# Designing a minibinder for LpoB

The target is penicillin-binding protein activator LpoB from Planctomycetota.

Target sequence: MNTPRPLVKRLGSMLSVGVLLAGLISGCGAPSRSESGQHSPFSQQFRAIAIPVFANSTPDRKIAPNITEALIKEIQTFTPWKVTGQGQADTILRGTVTQYRLVLLSKDPTTGLANEMMVEATINFDWVNLKTGESLVKRSGFAASALFTPSRPLQQPIDLGRFQVAQTMAREIVDTLQADW

Starting binder: SKYKRYTLTVYYDEKGNYKYIFSDDDGNLVEIIRPSNKEAIEKTKDNLKPKVKKPSPFATKLAEEIEKLNKEGVSNDEFIEKVIEIYMRLAKEQ

Modelled complex:
């Protein structure tokens, strides 16, 4: 006994309603903010990534370890990839911090306003398929920055600026690895 | 009025040294080259002299403070933290 659902499909209005609802859901749920990595072709091919400590070509000894730690956390939080040692990994992400820049924005002393400082780090990175030796994603001159207020009233230490740069850098790296190619 | 901008740019050169460039909105104020290796810093510390690019009271004071740090033989990671403090102090005095 067949129970055809003959007319359900028919209503172009049902399709229109479905399209509108999907459009609204897509519009409201067009969260490039959370889904971009789930659609990356690499997220389906690879399960394990090695992330050795980034090399450091700057005199700031904390920036490279800070970026590496933030990157591992970002990968573990927002990707399906496991962070492993190189012997167990499908891919390896190598990077180097190549430049360090500080910008002090000093207010006119007559205003009494607080100073702002920007820390900027620049890296090169190369994400490599360990089985083929092929570079999957490679970037040079990849920069991130963060502002902080070193003077009163907040008196934020530069360690906060480094931490914020590392978090921003890690997010942008992961977004780049998961971007649509 | 806006902020006055003071910039420190640091990069590693081909000779194994760090080049520090201190600048403001009008250009470079002071430059210095420091060995990346702490042993080399210790051997050369009395001769690590900053170069004033554009003479001014600010640039001269900055160079004097940098030279004091160099004679102490501080490592590059200590140097960058201390010069930030110097830069902020001198900028407030403007």

Every structure and binding outcome here is computed, and none comes from a measurement.

## The paired strand and its surroundings

Problem 1. The starting binder is the first template, meaning the best design so far. Its Arg5 rests on target Val103 and Leu105, Leu8 packs and shares a backbone hydrogen bond with target Leu102, and Ala91 grazes target Leu104 and Ser106. What does R5M+L8W+A91T do?

Solution. Predicted affinity decreases sharply, and no reliable pose emerges. Tryptophan may crowd the strand pairing, but the three swaps cannot be judged separately.

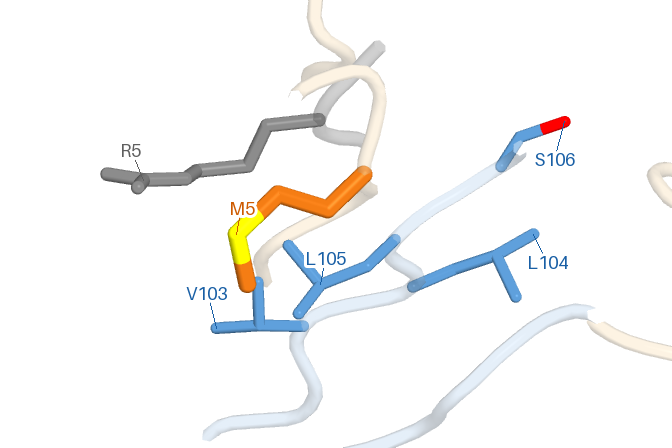
R5M, overlaid on the earlier pose beside target Val103 through Ser106, with the old side chain gray, the new one orange and target residues blue. In every panel, a dashed line is a polar contact in that particular model; the discussion ignores those that don't recur across predictions.

Problem 2. Val10, on the binder's first strand, touches target Pro59 and pairs with the backbone of target Tyr100. How does V10M fare?

Solution. Predicted affinity increases greatly, making this the template. Met10 keeps both interactions and also packs against target Tyr100 and Leu102. Its longer, flexible side chain probably fills this hydrophobic patch better, although nearby contacts shift too.

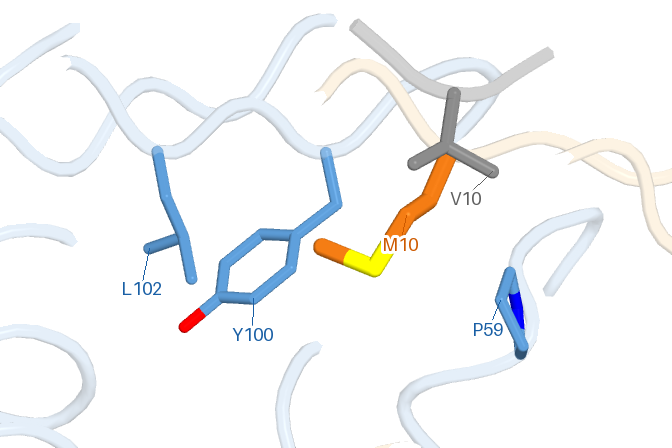
V10M with target Pro59, Tyr100 and Leu102.

Problem 3. Binder Leu8 meets target Leu102 through both backbone and side chain. What follows from L8S?

Solution. There is a large decrease in predicted affinity, and the binder cannot be placed with confidence. Small, polar serine probably removes hydrophobic support for the paired strands or the binder's own fold.

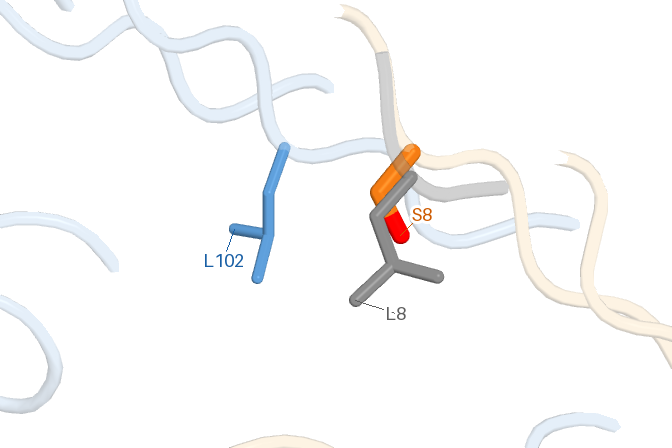
L8S beside target Leu102.

Problem 4. Binder Met10 lies against target Pro59, Tyr100 and Leu102. What happens with M10T?

Solution. Predicted affinity decreases. Thr10 retains the backbone pairing and adds a hydrogen bond to the backbone of target Tyr100, but packs only against Pro59. The extra bond apparently cannot replace methionine's nonpolar reach.

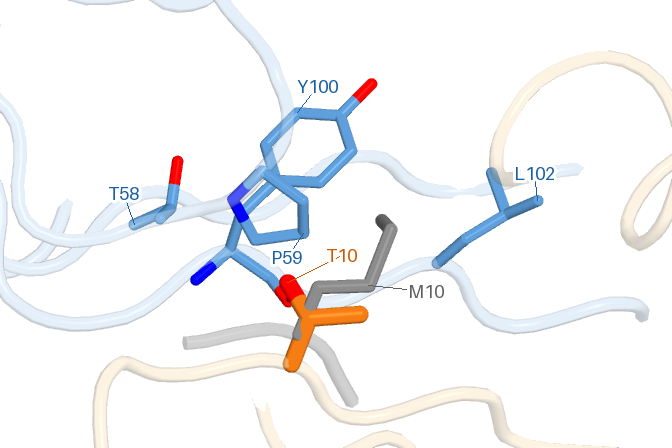
M10T with target Thr58, Pro59, Tyr100 and Leu102.

## The third helix and the N-terminus

Problem 5. Ile80, in the binder's third helix, contacts target Pro59 and Asp60. What is the effect of I80L?

Solution. Predicted affinity increases, and the swap joins the template. Leu80 keeps only the Asp60 contact, while binder Tyr87 now packs against target Leu102. Different branching may let the helix settle more comfortably.

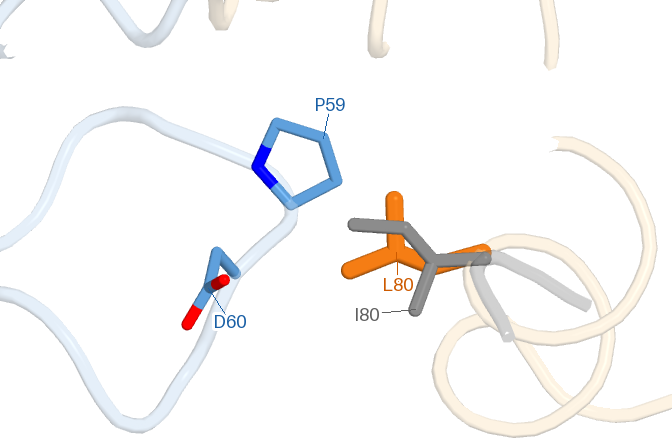
I80L beside target Pro59 and Asp60.

Problem 6. Lys2, in the binder's opening loop, brushes target Ser106. How does K2R compare?

Solution. Predicted affinity is about the same, so the template stays. Arg2 makes equally marginal contact, suggesting that either positive side chain contributes little.

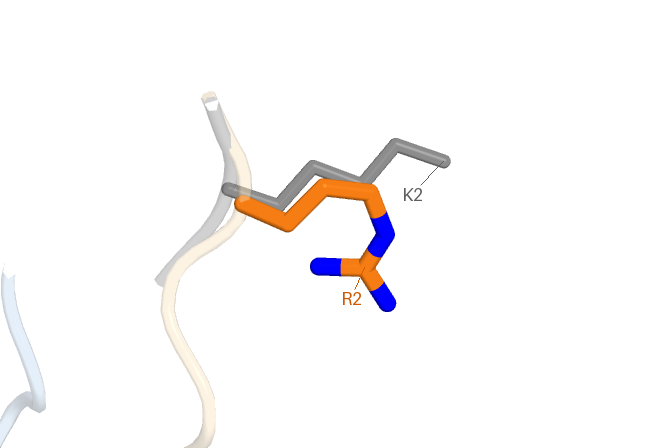
K2R, with no target residue close enough to draw.

Problem 7. Asp77, in the binder's third helix, forms a salt bridge with target Arg61. What does D77P bring?

Solution. Predicted affinity decreases steeply. Pro77 still touches Arg61 but has no charge to pair with it. The lost salt bridge is the likely cause, though proline may also disturb the helix.

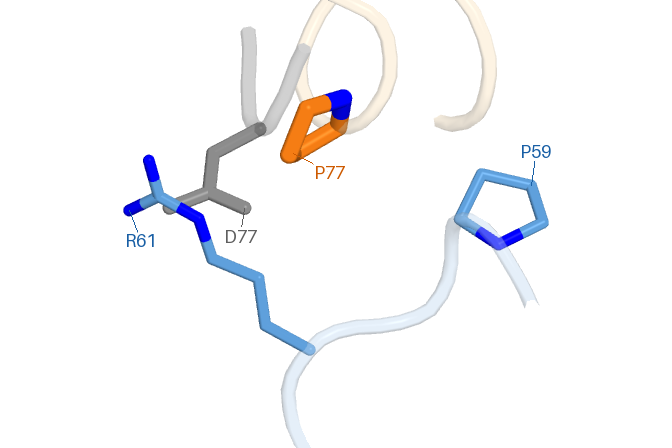
D77P with target Pro59 and Arg61.

Problem 8. Binder Lys2 only just reaches target Ser106. What about K2T?

Solution. Predicted affinity holds level, and the swap is not kept. Thr2 has no persistent target contact, so the charge here seems dispensable.

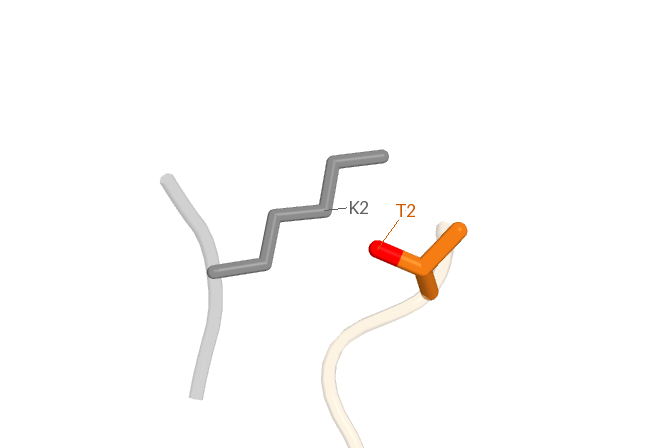
K2T, with the old binder overlaid on the new pose and no target residue in range.

Problem 9. Ser1, at the binder's tip, skims target Asp108. How does S1E perform?

Solution. Predicted affinity hardly changes, and Ser1 stays. Glu1 finds no lasting partner, probably leaving its charge in solvent.

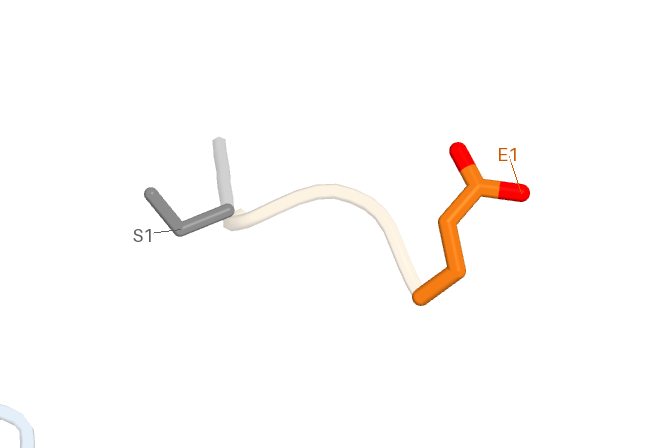
S1E, with the old binder overlaid on the new pose and no target residue in range.

## Along the target's strand edge

Problem 10. Binder Ser1 grazes target Asp108, Leu8 pairs and packs with target Leu102, and Leu80 touches target Asp60. What results from S1K+L8W+L80N?

Solution. Predicted affinity decreases greatly, with no dependable pose. L8W also appeared in the first trial, which makes it a suspect, but it is never tested alone. Polar asparagine at position 80 could also hurt.

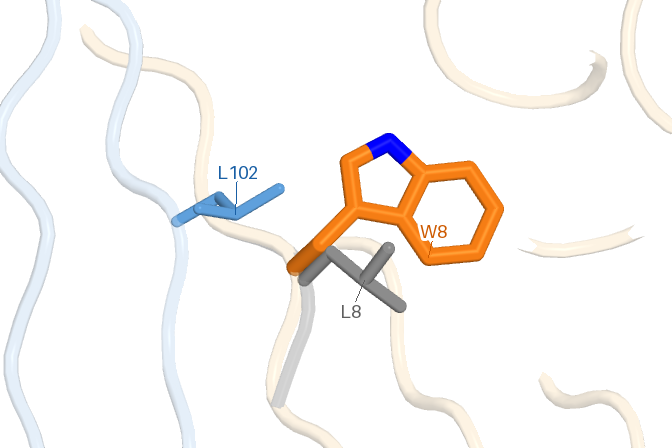
L8W, one of this trial's swaps, beside target Leu102.

Problem 11. Binder Lys2 lies at the fringe of target Ser106. What does the nonpolar swap K2L do?

Solution. Predicted affinity is essentially unchanged, and the template stands. Leu2 makes no stable target contact. With charged, polar and nonpolar residues performing alike, this position appears peripheral.

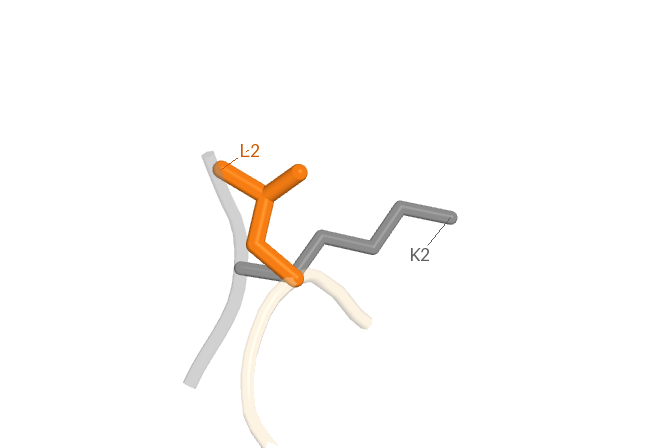
K2L, with no target residue near enough to show.

Problem 12. Binder Met10 covers target Pro59, Tyr100 and Leu102. How does M10R fare?

Solution. A large decrease in predicted affinity follows, and the pose becomes uncertain. Arginine has length, but burying its charge against this nonpolar patch is probably costly.

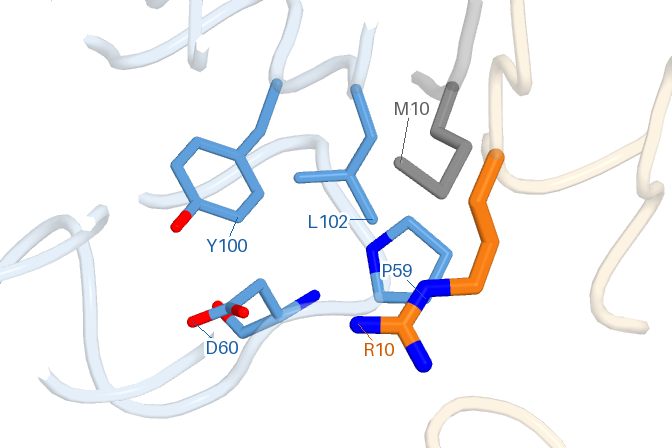
M10R with target Pro59, Asp60, Tyr100 and Leu102.

Problem 13. Arg5, just before the binder's first strand, leans on target Val103. What happens with R5Y?

Solution. Predicted affinity stays similar, so Arg5 remains. Tyr5 rests on target Leu105 instead. Binder Met88 gains contacts with target Leu104 and Leu154, while binder Leu8 and Tyr87 lose packing against target Leu102. These shifts may cancel out.

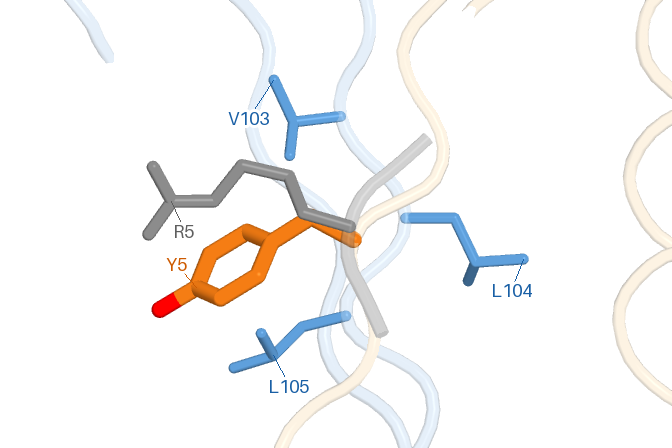
R5Y with target Val103, Leu104 and Leu105.

Problem 14. Tyr12, on the binder's first strand, packs against target Ser57 and shares a backbone hydrogen bond with it. What does Y12K do?

Solution. Predicted affinity increases, giving a new template. Lys12 keeps both interactions. Elsewhere, binder Tyr6 gains packing against target Leu104, and some contacts with target Leu102 disappear. The contacts do not clearly explain the gain.

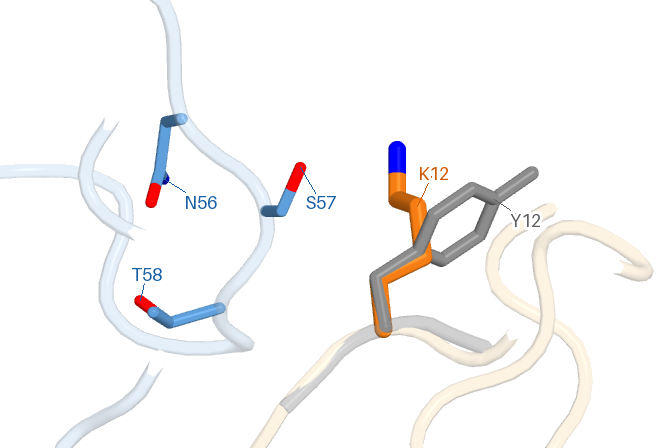
Y12K with target Asn56, Ser57 and Thr58.

Problem 15. Binder Tyr6 packs against target Leu104 and pairs with its backbone. How does Y6T compare?

Solution. Little changes in predicted affinity, and Tyr6 is retained. Thr6 keeps only the backbone bond, while binder Tyr87 and Ala91 now touch target Leu104, perhaps compensating for the missing ring.

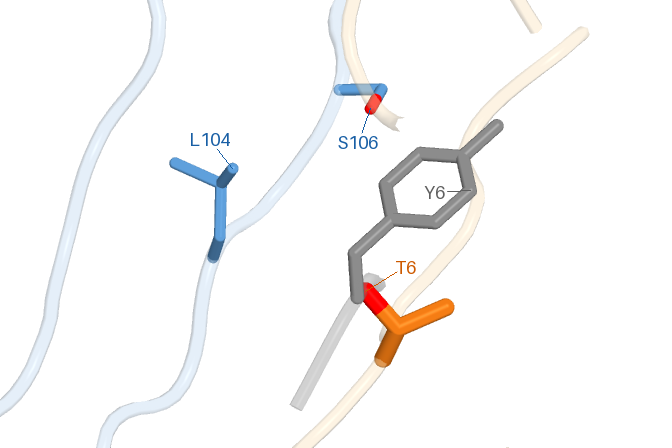
Y6T beside target Leu104 and Ser106.

## The opening loop and the helix end

Problem 16. Binder Lys4 shares a backbone hydrogen bond with target Ser106. What is the effect of K4H?

Solution. Predicted affinity remains about level, leaving the template as it is. His4 makes the same bond, which presumably depends little on the side chain.

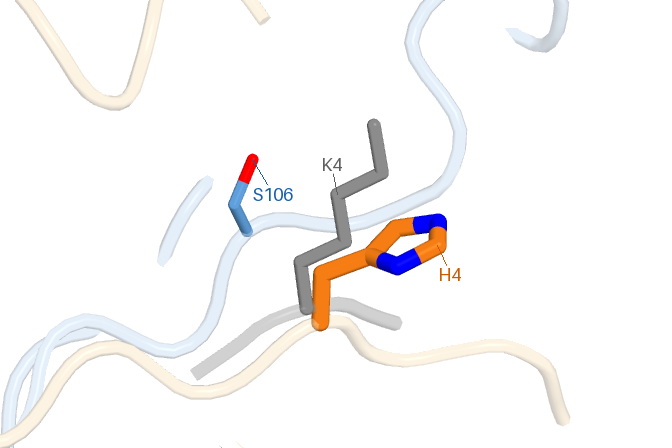
K4H beside target Ser106.

Problem 17. Binder Tyr3 rests on target Leu105 and Lys107. In the binder's third helix, Tyr87 grazes target Leu104, and Lys92 skims target Asn115 and Pro153. What comes of Y3H+Y87W+K92E?

Solution. Predicted affinity increases, and all three swaps are kept. His3 only brushes target Lys107, and neighboring binder residues lose contacts too. Trp87 packs against target Leu102 and Met117. Glu92 touches target Leu113 and Ala114, hydrogen-bonds to the Ala114 backbone and forms a salt bridge with target Arg152. The larger ring and new charge pair plausibly outweigh the losses, but no single swap can be credited.

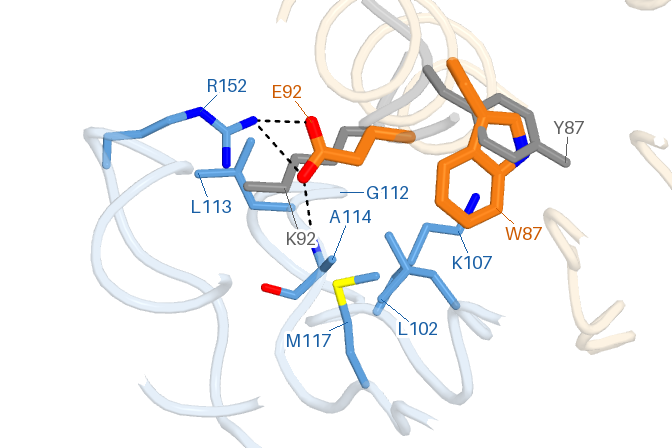
K92E and Y87W with target residues including Leu102, Leu113, Ala114, Met117 and Arg152.

## The whole interface

The best design carries Y3H+V10M+Y12K+I80L+Y87W+K92E. Its interface is confidently modelled, and its predicted affinity is far above that of the start.

Final binder: SKHKRYTLTMYKDEKGNYKYIFSDDDGNLVEIIRPSNKEAIEKTKDNLKPKVKKPSPFATKLAEEIEKLNKEGVSNDEFLEKVIEIWMRLAEEQ

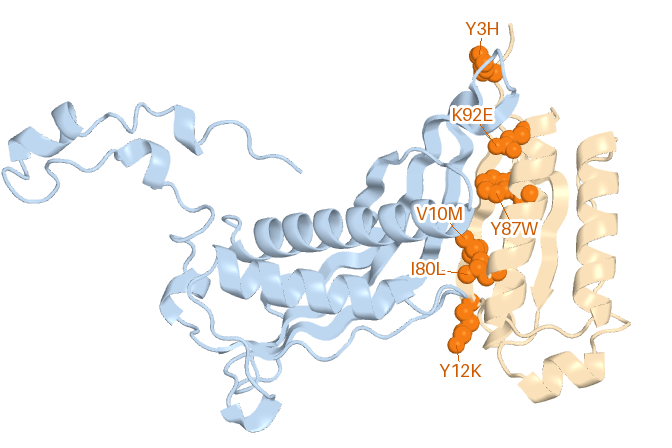
The final complex, with the target pale blue, the binder pale orange and side chains that differ from the start as orange spheres.

The predictions favor a binder strand whose positions 6, 8 and 10 pair with the backbone of target Leu104, Leu102 and Tyr100. They favor leucine at 8 and a long, nonpolar methionine at 10, with lysine preferred to tyrosine at 12 for unclear reasons.

Along the binder's helix, they favor aspartate at 77 opposite target Arg61 and leucine at 80. Tryptophan at 87 and glutamate at 92 extend the interface, though they are supported only as a set with His3.

Binder positions 1, 2, 4, 5 and 6 tolerate the single swaps tried without a clear gain. The predictions argue against serine at 8, shorter or charged residues at 10, proline at 77 and, less certainly, tryptophan at 8.